Engineer: The target is a VOC family protein from Actinomycetes, possibly a single domain of it: MSTYLSPYLHFRGEARDAMTFYESVLGGKLEVMTFADMGGMGVGDDEIDLVMHSALTVSESVLLMAADVPRHMEGALANGHVALSGDDVETLRGWFDGLADGGTVEMPFEKAPWGDWFGSVADRYGVSWMVNASGGATGD

The starting antibody Fv, numbered sequentially along each chain, is: VH: EVQLVESGGGVVQPGRSLRLSCAASGFTFSDDGMHWVRQAPGRGLEWVAVINAEGDSTHYVDSVKGRFTISRDNSKNTLYLQMNSLRAEDTAVYFCASEEFWEGRLQDYWGQGTLVTVSS VL: DIQMTQSPSSLSASVGDRVTITCRASQSISKTLNWYQQKPGKAPNLLIFAASTLQSGVPSRFSGSGSGTEFTLTISSLQPEDFAAYYCLQIYKRTRTFGQGTRLEIK

The predicted pose of the binder on its target:
Amino acid sequence: MSTYLSPYLHFRGEARDAMTFYESVLGGKLEVMTFADMGGMGVGDDEIDLVMHSALTVSESVLLMAADVPRHMEGALANGHVALSGDDVETLRGWFDGLADGGTVEMPFEKAPWGDWFGSVADRYGVSWMVNASGGATGD
Amino acid sequence: EVQLVESGGGVVQPGRSLRLSCAASGFTFSDDGMHWVRQAPGRGLEWVAVINAEGDSTHYVDSVKGRFTISRDNSKNTLYLQMNSLRAEDTAVYFCASEEFWEGRLQDYWGQGTLVTVSS
Amino acid sequence: DIQMTQSPSSLSASVGDRVTITCRASQSISKTLNWYQQKPGKAPNLLIFAASTLQSGVPSRFSGSGSGTEFTLTISSLQPEDFAAYYCLQIYKRTRTFGQGTRLEIK
């Protein structure tokens, strides 16, 4: 058993499409629960199919969650940046390139002054990603 | 602490009207959908009506449609049930309830109930 | 209209017994089913939501299973405080229907 930390993204109607896109890029298993699945009590009839909760489990260390914020819940926060880090440069480059499809590259995925590969991108749903890979250097 | 307190029950003759109230405290009432559920003496539970957080979507069990109106006043943290054209079969304890899923947890709040008796 | 058929309507069992209560829906409701316990003179208490997820504070001897049209509540080792009425509630989208209830009596 372990303790987890997971980003929780918020959208206003796009959560299913965004999480399906992330599944297509990162792999893993996506589970989605709508307001209708839990009775839809707080939302209007036109919102019952919005995502109340979703989780994309890519690995033990890569878990992403998201939901739609229904219109009656004001003050929803903007998403922060999500950081992907590791030592598999090829995998992280592939993830960066996939997230960048339809998005805006903020910093190209290239060797950074601190020796790692680093890039940042705002994806097609407006979520900002930072990707850092420490591979390619001998490191023990 | 969370409280839901129903009021307005009593004894009335068939064909008359009653208005039930449910006063809420201890949670953000305006975020939650609300229900009325009734239980005839010695009988099982029957869902009656639901209203969403904004108050613009309502649904009713068929047996009360056109006679009962669920409403809410979010500024007063109060849920209402207007019961018109009452019938003997409407005799029951009426509970208000707030049941809302919130980030992996289901909130489950119920009042103590108020008795409505419809008899001639 | 989604009908819920709950069985049995009453049940007698001894402390320590395993007890099973079943609800069947007239159409698929996915996992949108809750289980409630109601003691005499009191409001119902939620035990299980989404067919199998235990509500906070509910003892682990309670469990739920099922999806689609058939659902089961199980009490693995009955305790004296478990005598009560039990109800399923379907909450598929906007519809709501309680089962007719099961009265559990402890010998």

Analyst: All the structures and outcomes here are computed predictions, judged at the binding interface, rather than measurements.

Engineer: The first mutant has VH E54->S and VH H59->Y, both in CDR-H2. E54 salt-bridges target R71 and lies against H72; H59 hydrogen-bonds to target D45. Keep or toss?

Analyst: Either. Predicted binding is about level, so the starting design stays. VH Y59 preserves the D45 bond, while S54 has no lasting contact. New backbone hydrogen bonds elsewhere may offset the lost pairing with target R71.

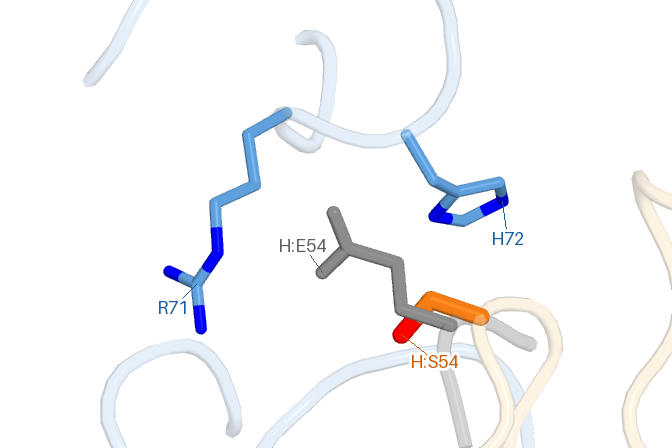
VH E54->S near target R71 and H72, with the old side chain gray, the new one orange and target residues blue. Dashes in these pictures mark polar contacts in a single prediction; the text counts only contacts that most of the models share.

Engineer: Take VH G33->D with VL I91->L. G33 grazes target M41 and G42; I91 rests on target M38 and G39. Is this better, worse or the same?

Analyst: Worse, by prediction. The complex cannot be modelled with confidence, so there are no new contacts to interpret. Aspartate may crowd the space glycine leaves, but the leucine could also be responsible.

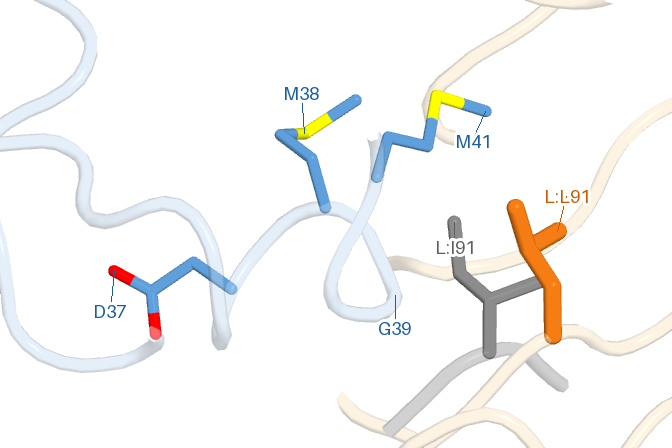
VL I91->L beside target M38, G39 and M41.

Engineer: VL K93, in CDR-L3, touches target A36 and shares a backbone hydrogen bond with it. Does VL K93->F improve binding?

Analyst: No, predicted binding is on a par, and the mutation is dropped. The ring leans on target I48 while the A36 contacts vanish, apparently an even trade.

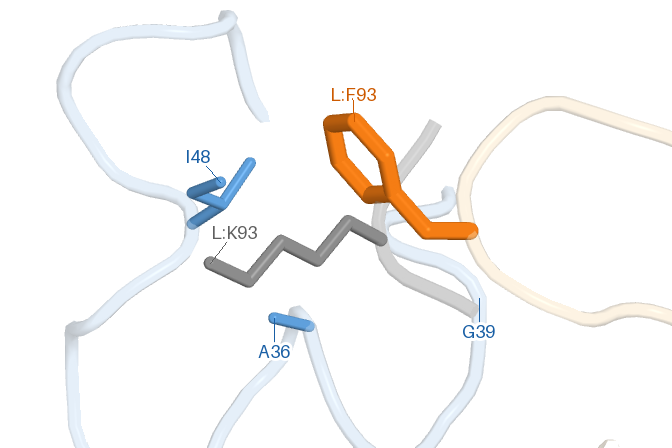
VL K93->F with target A36, G39 and I48.

Engineer: VH N52 sits against target V43 and G44, and VL Y92 skims target A36. In which direction do VH N52->S and VL Y92->K push binding?

Analyst: Upward in the model, making this the best design so far. Both new residues only brush the target, VH S52 along G42 to G44 and VL K92 at A36 and G39. The contacts don't explain the gain, and neither mutation can be credited alone.

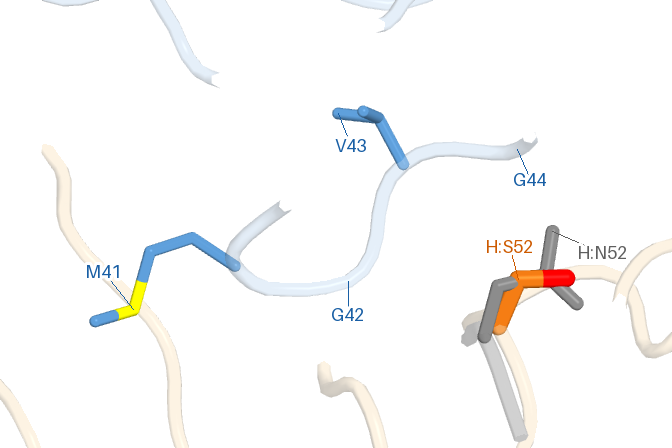
VH N52->S alongside target M41, G42, V43 and G44.

Engineer: Now VH S57->D with VH F101->I. S57 lies on target G44 and D45, bonding to the D45 backbone. F101, in CDR-H3, meets target M41 and M52. Keep or toss?

Analyst: Either; computed binding hardly moves, so neither is adopted. VH D57 retains serine's contacts but brings its negative charge near target D45. VH I101 lies against target M38 and M52, suggesting that an aliphatic side chain can also serve among these methionines.

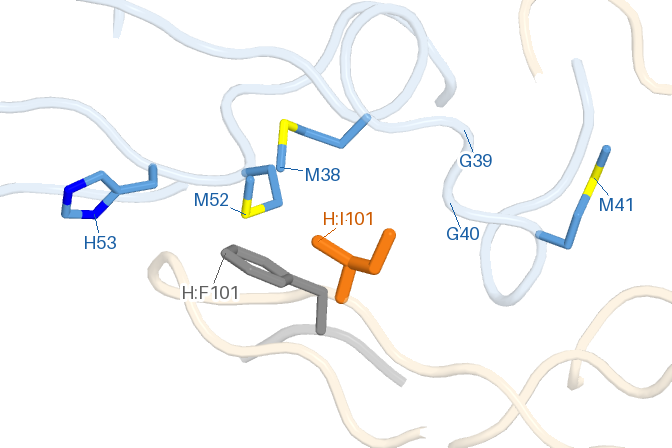
VH F101->I among target M38, M41 and M52.

Engineer: How about VH F101->H with VL K93->G? The phenylalanine still touches target M41 and M52, while the lysine now has no stable contact. Better, worse or the same?

Analyst: Better, as predicted, and both are carried forward. VH H101 nestles against target M38 and M52 and hydrogen-bonds to the M38 backbone. VL G93 just brushes target M41, which VH H35 and V50 now press against. The loops may settle more favorably around that methionine, though the mutations' shares are unresolved.

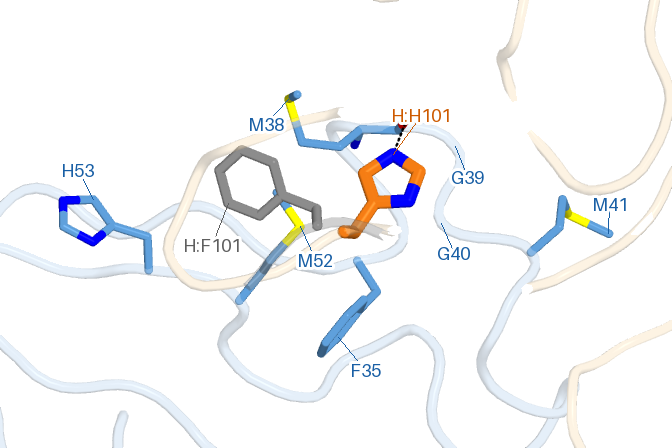
VH F101->H near target M38, G40, M41 and M52.

Engineer: Next come VH D56->E and VH E103->G. D56 salt-bridges target R71 but lies near the like-charged D46. E103 rests on target Y8 and hydrogen-bonds to H10. Does binding improve on the best design so far?

Analyst: No, predicted binding declines. VH E56 keeps the salt bridge and adds a bond to the target G44 backbone, but VH G103 scarcely reaches target Y8 and M52. Losing the glutamate's hold on the target's strands is the likelier cost.

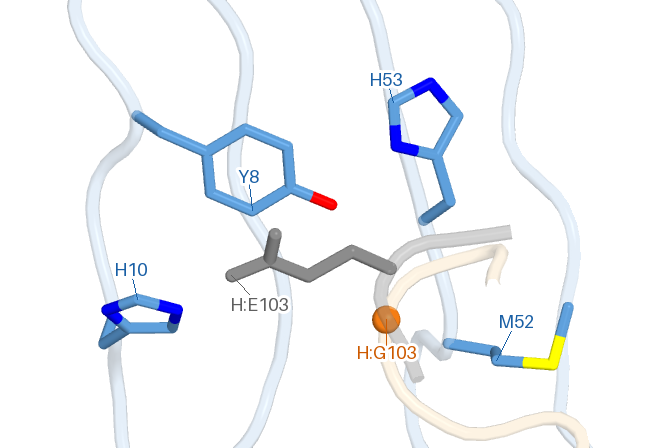
VH E103->G facing target Y8, H10 and M52.

Engineer: VH I51 only grazes target M41. VL R94 touches target M41 and I48, bonds to the V43 backbone and salt-bridges D45. Which way do VH I51->M and VL R94->F push binding?

Analyst: Downward, according to the prediction. VH M51 makes no lasting contact. VL F94 lies against target D45 and I48, but its ring can neither balance the acid's charge nor donate a hydrogen bond, which probably accounts for the decline.

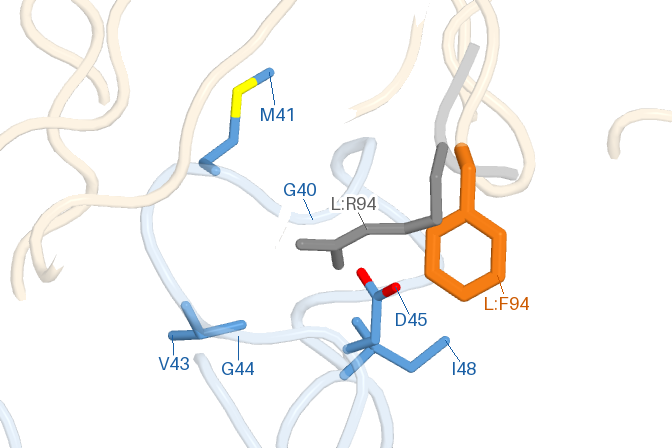
VL R94->F with target M41, V43, D45 and I48.

Engineer: Consider VL T32->I with VL G93->D. T32, in CDR-L1, rests on target D37, and G93 skims target M41. Keep or toss?

Analyst: Toss; modelled binding worsens. VL I32 touches both target D37 and M38, VL D93 finds no steady partner, and VL R96 loses target M41. Extra bulk or an unpaired acid could be the trouble; the pair doesn't distinguish them.

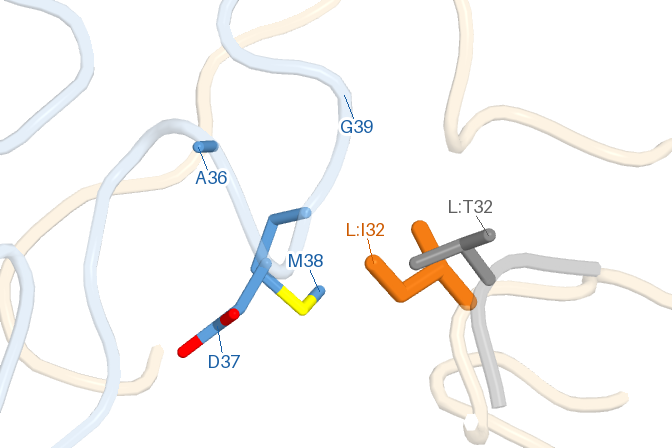
VL T32->I beside target D37 and M38.

Engineer: VH W102 lies against target H10, V69 and M73. Is VH W102->A better, worse or the same?

Analyst: Worse in the prediction. Alanine keeps no steady contact. With nothing else mutated, the loss belongs to this position, presumably because the broad indole ring covers a largely nonpolar patch that a methyl group cannot reach.

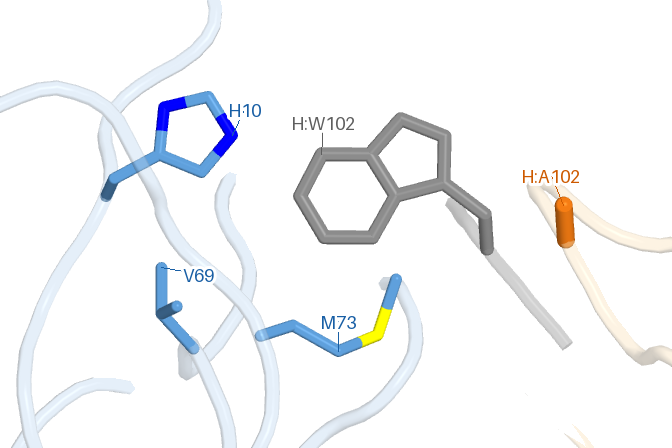
VH W102->A near target H10, V69 and M73.

Engineer: VH D31, in CDR-H1, hydrogen-bonds through its backbone to target H72, and VL T32 touches target D37. Do VH D31->Y and VL T32->A improve binding?

Analyst: Yes, predicted binding improves, and this becomes the best design so far. VH Y31 keeps the backbone bond and adds contact with target M73. VL A32 sits against target M38, as VL I91 does again. Better nonpolar contact with these methionines plausibly helps, though either mutation could dominate.

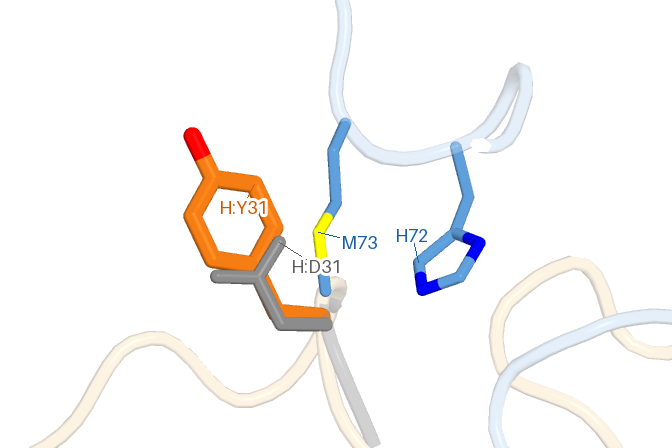
VH D31->Y next to target H72 and M73.

Engineer: VH E100 lies on target M73. VH H101 touches target M38 and M52 and bonds to the M38 and G40 backbones. Where do VH E100->L and VH H101->F push binding?

Analyst: Nowhere; the computed result stays about put, and neither is kept. VH L100 still meets target M73, while VH F101 covers target M38, G39 and M52 without the hydrogen bonds. Either those bonds matter little, or the leucine makes up for them.

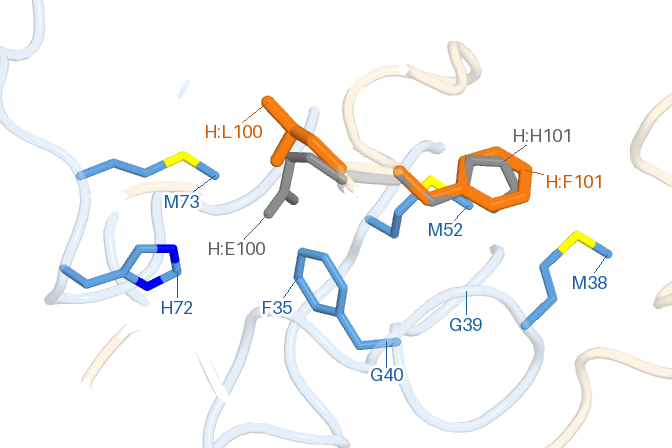
VH H101->F and VH E100->L with target M38, G40, M52 and M73.

Engineer: And VH E100->F alone, replacing that same glutamate against target M73? Keep or toss?

Analyst: Keep; binding is predicted to improve, giving a new best design so far. VH F100 also rests on target M73, and an aromatic face probably suits methionine better than a carboxylate does. The gain comes even though VH H101 loses its bond to the target M38 backbone.

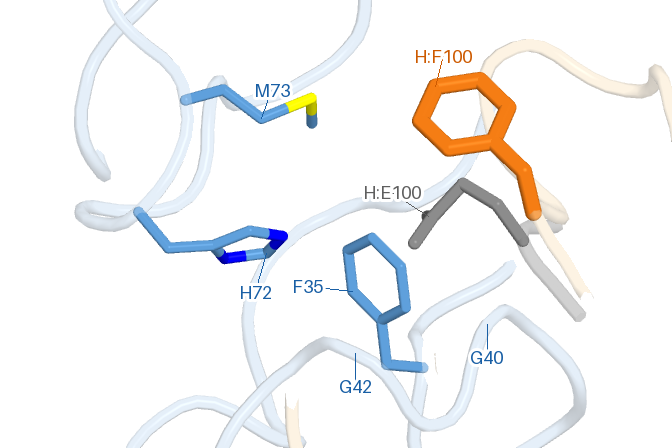
VH E100->F near target F35, H72 and M73.

Engineer: Then VH D56->Y with VL A32->E. D56 still pairs with target R71, and A32 touches target M38. Better, worse or the same?

Analyst: Worse, the model says. VH Y56 gives up the salt bridge and only grazes target R71. VL E32 touches target M38 and D37, placing one acid beside another. Either electrostatic change could hurt, and contacts from CDR-H3 to target G39 and G40 are lost too.

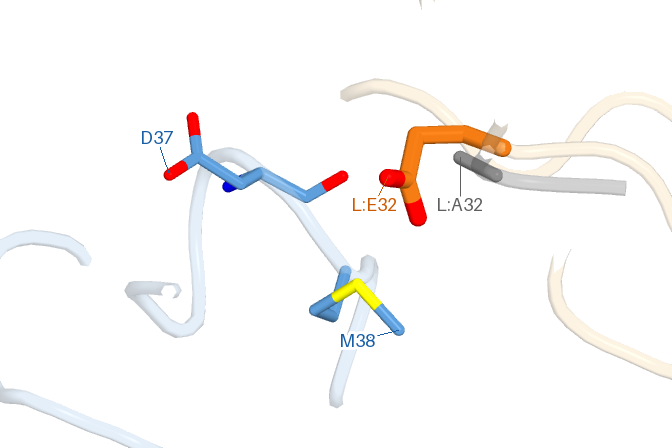
VL A32->E beside target D37 and M38.

Engineer: Take VH G33->E with VH E103->G. G33 skims target M41 and G42. E103 touches target Y8, hydrogen-bonds to H10 and pairs backbones with M52. Does binding improve?

Analyst: No, predicted binding falls sharply. VH G103 retains only the backbone pairing. VH E33 presses on target M41 and G42 and bonds to the G42 backbone, but VH H35, A53 and E54 lose contacts. The earlier mutant containing VH E103->G fell less, hinting that E33 wedges the target loop away, although the backgrounds differ.

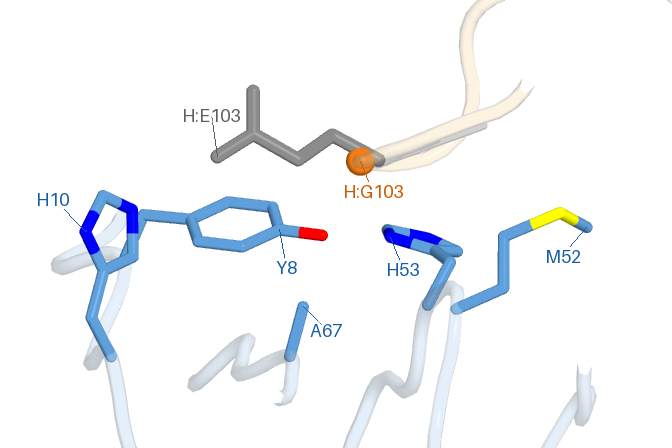
VH E103->G with target Y8, H10, M52 and H53.

Engineer: Which design comes out best overall?

Analyst: The one with VH D31->Y, N52->S, E100->F and F101->H, plus VL T32->A, Y92->K and K93->G. Its predicted binding is far better than the start's, and its interface is modelled confidently.

Its sequence is: VH: EVQLVESGGGVVQPGRSLRLSCAASGFTFSYDGMHWVRQAPGRGLEWVAVISAEGDSTHYVDSVKGRFTISRDNSKNTLYLQMNSLRAEDTAVYFCASEFHWEGRLQDYWGQGTLVTVSS VL: DIQMTQSPSSLSASVGDRVTITCRASQSISKALNWYQQKPGKAPNLLIFAASTLQSGVPSRFSGSGSGTEFTLTISSLQPEDFAAYYCLQIKGRTRTFGQGTRLEIK

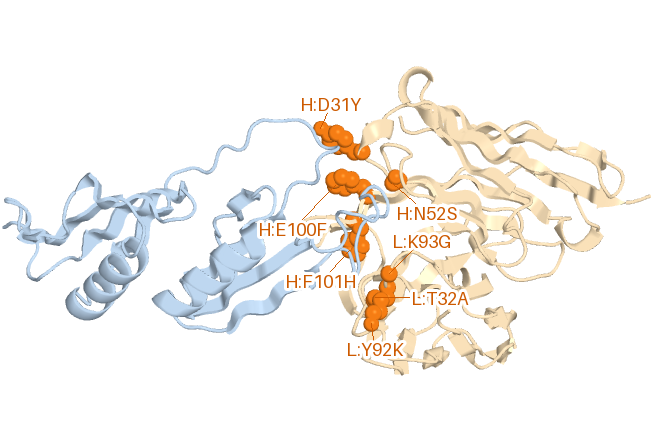
The whole final complex, with the target pale blue, the binder pale orange and side chains that differ from the start as orange spheres.

Engineer: What does this target want from a binder?

Analyst: The predictions favor nonpolar cover for its methionines. Aromatics at VH 31, 100 and 102 gather around target M73, with the clearest evidence for F100 and W102, each tested alone. VH 101 appears to tolerate histidine, phenylalanine or isoleucine against target M38 and M52.

They also favor retaining the polar anchors: VL R94 against target D45, VH E103 at target Y8 and H10, and an acid at VH 56 facing target R71. Along the target loop from A36 to G44, small residues look safest: glycine at VH 33, serine at VH 52 and alanine at VL 32. These preferences rest on paired mutations and are less certain.

Avoid shrinking VH W102 or E103, stripping the charge from VL R94, or putting acids at VH 33 or near target D37.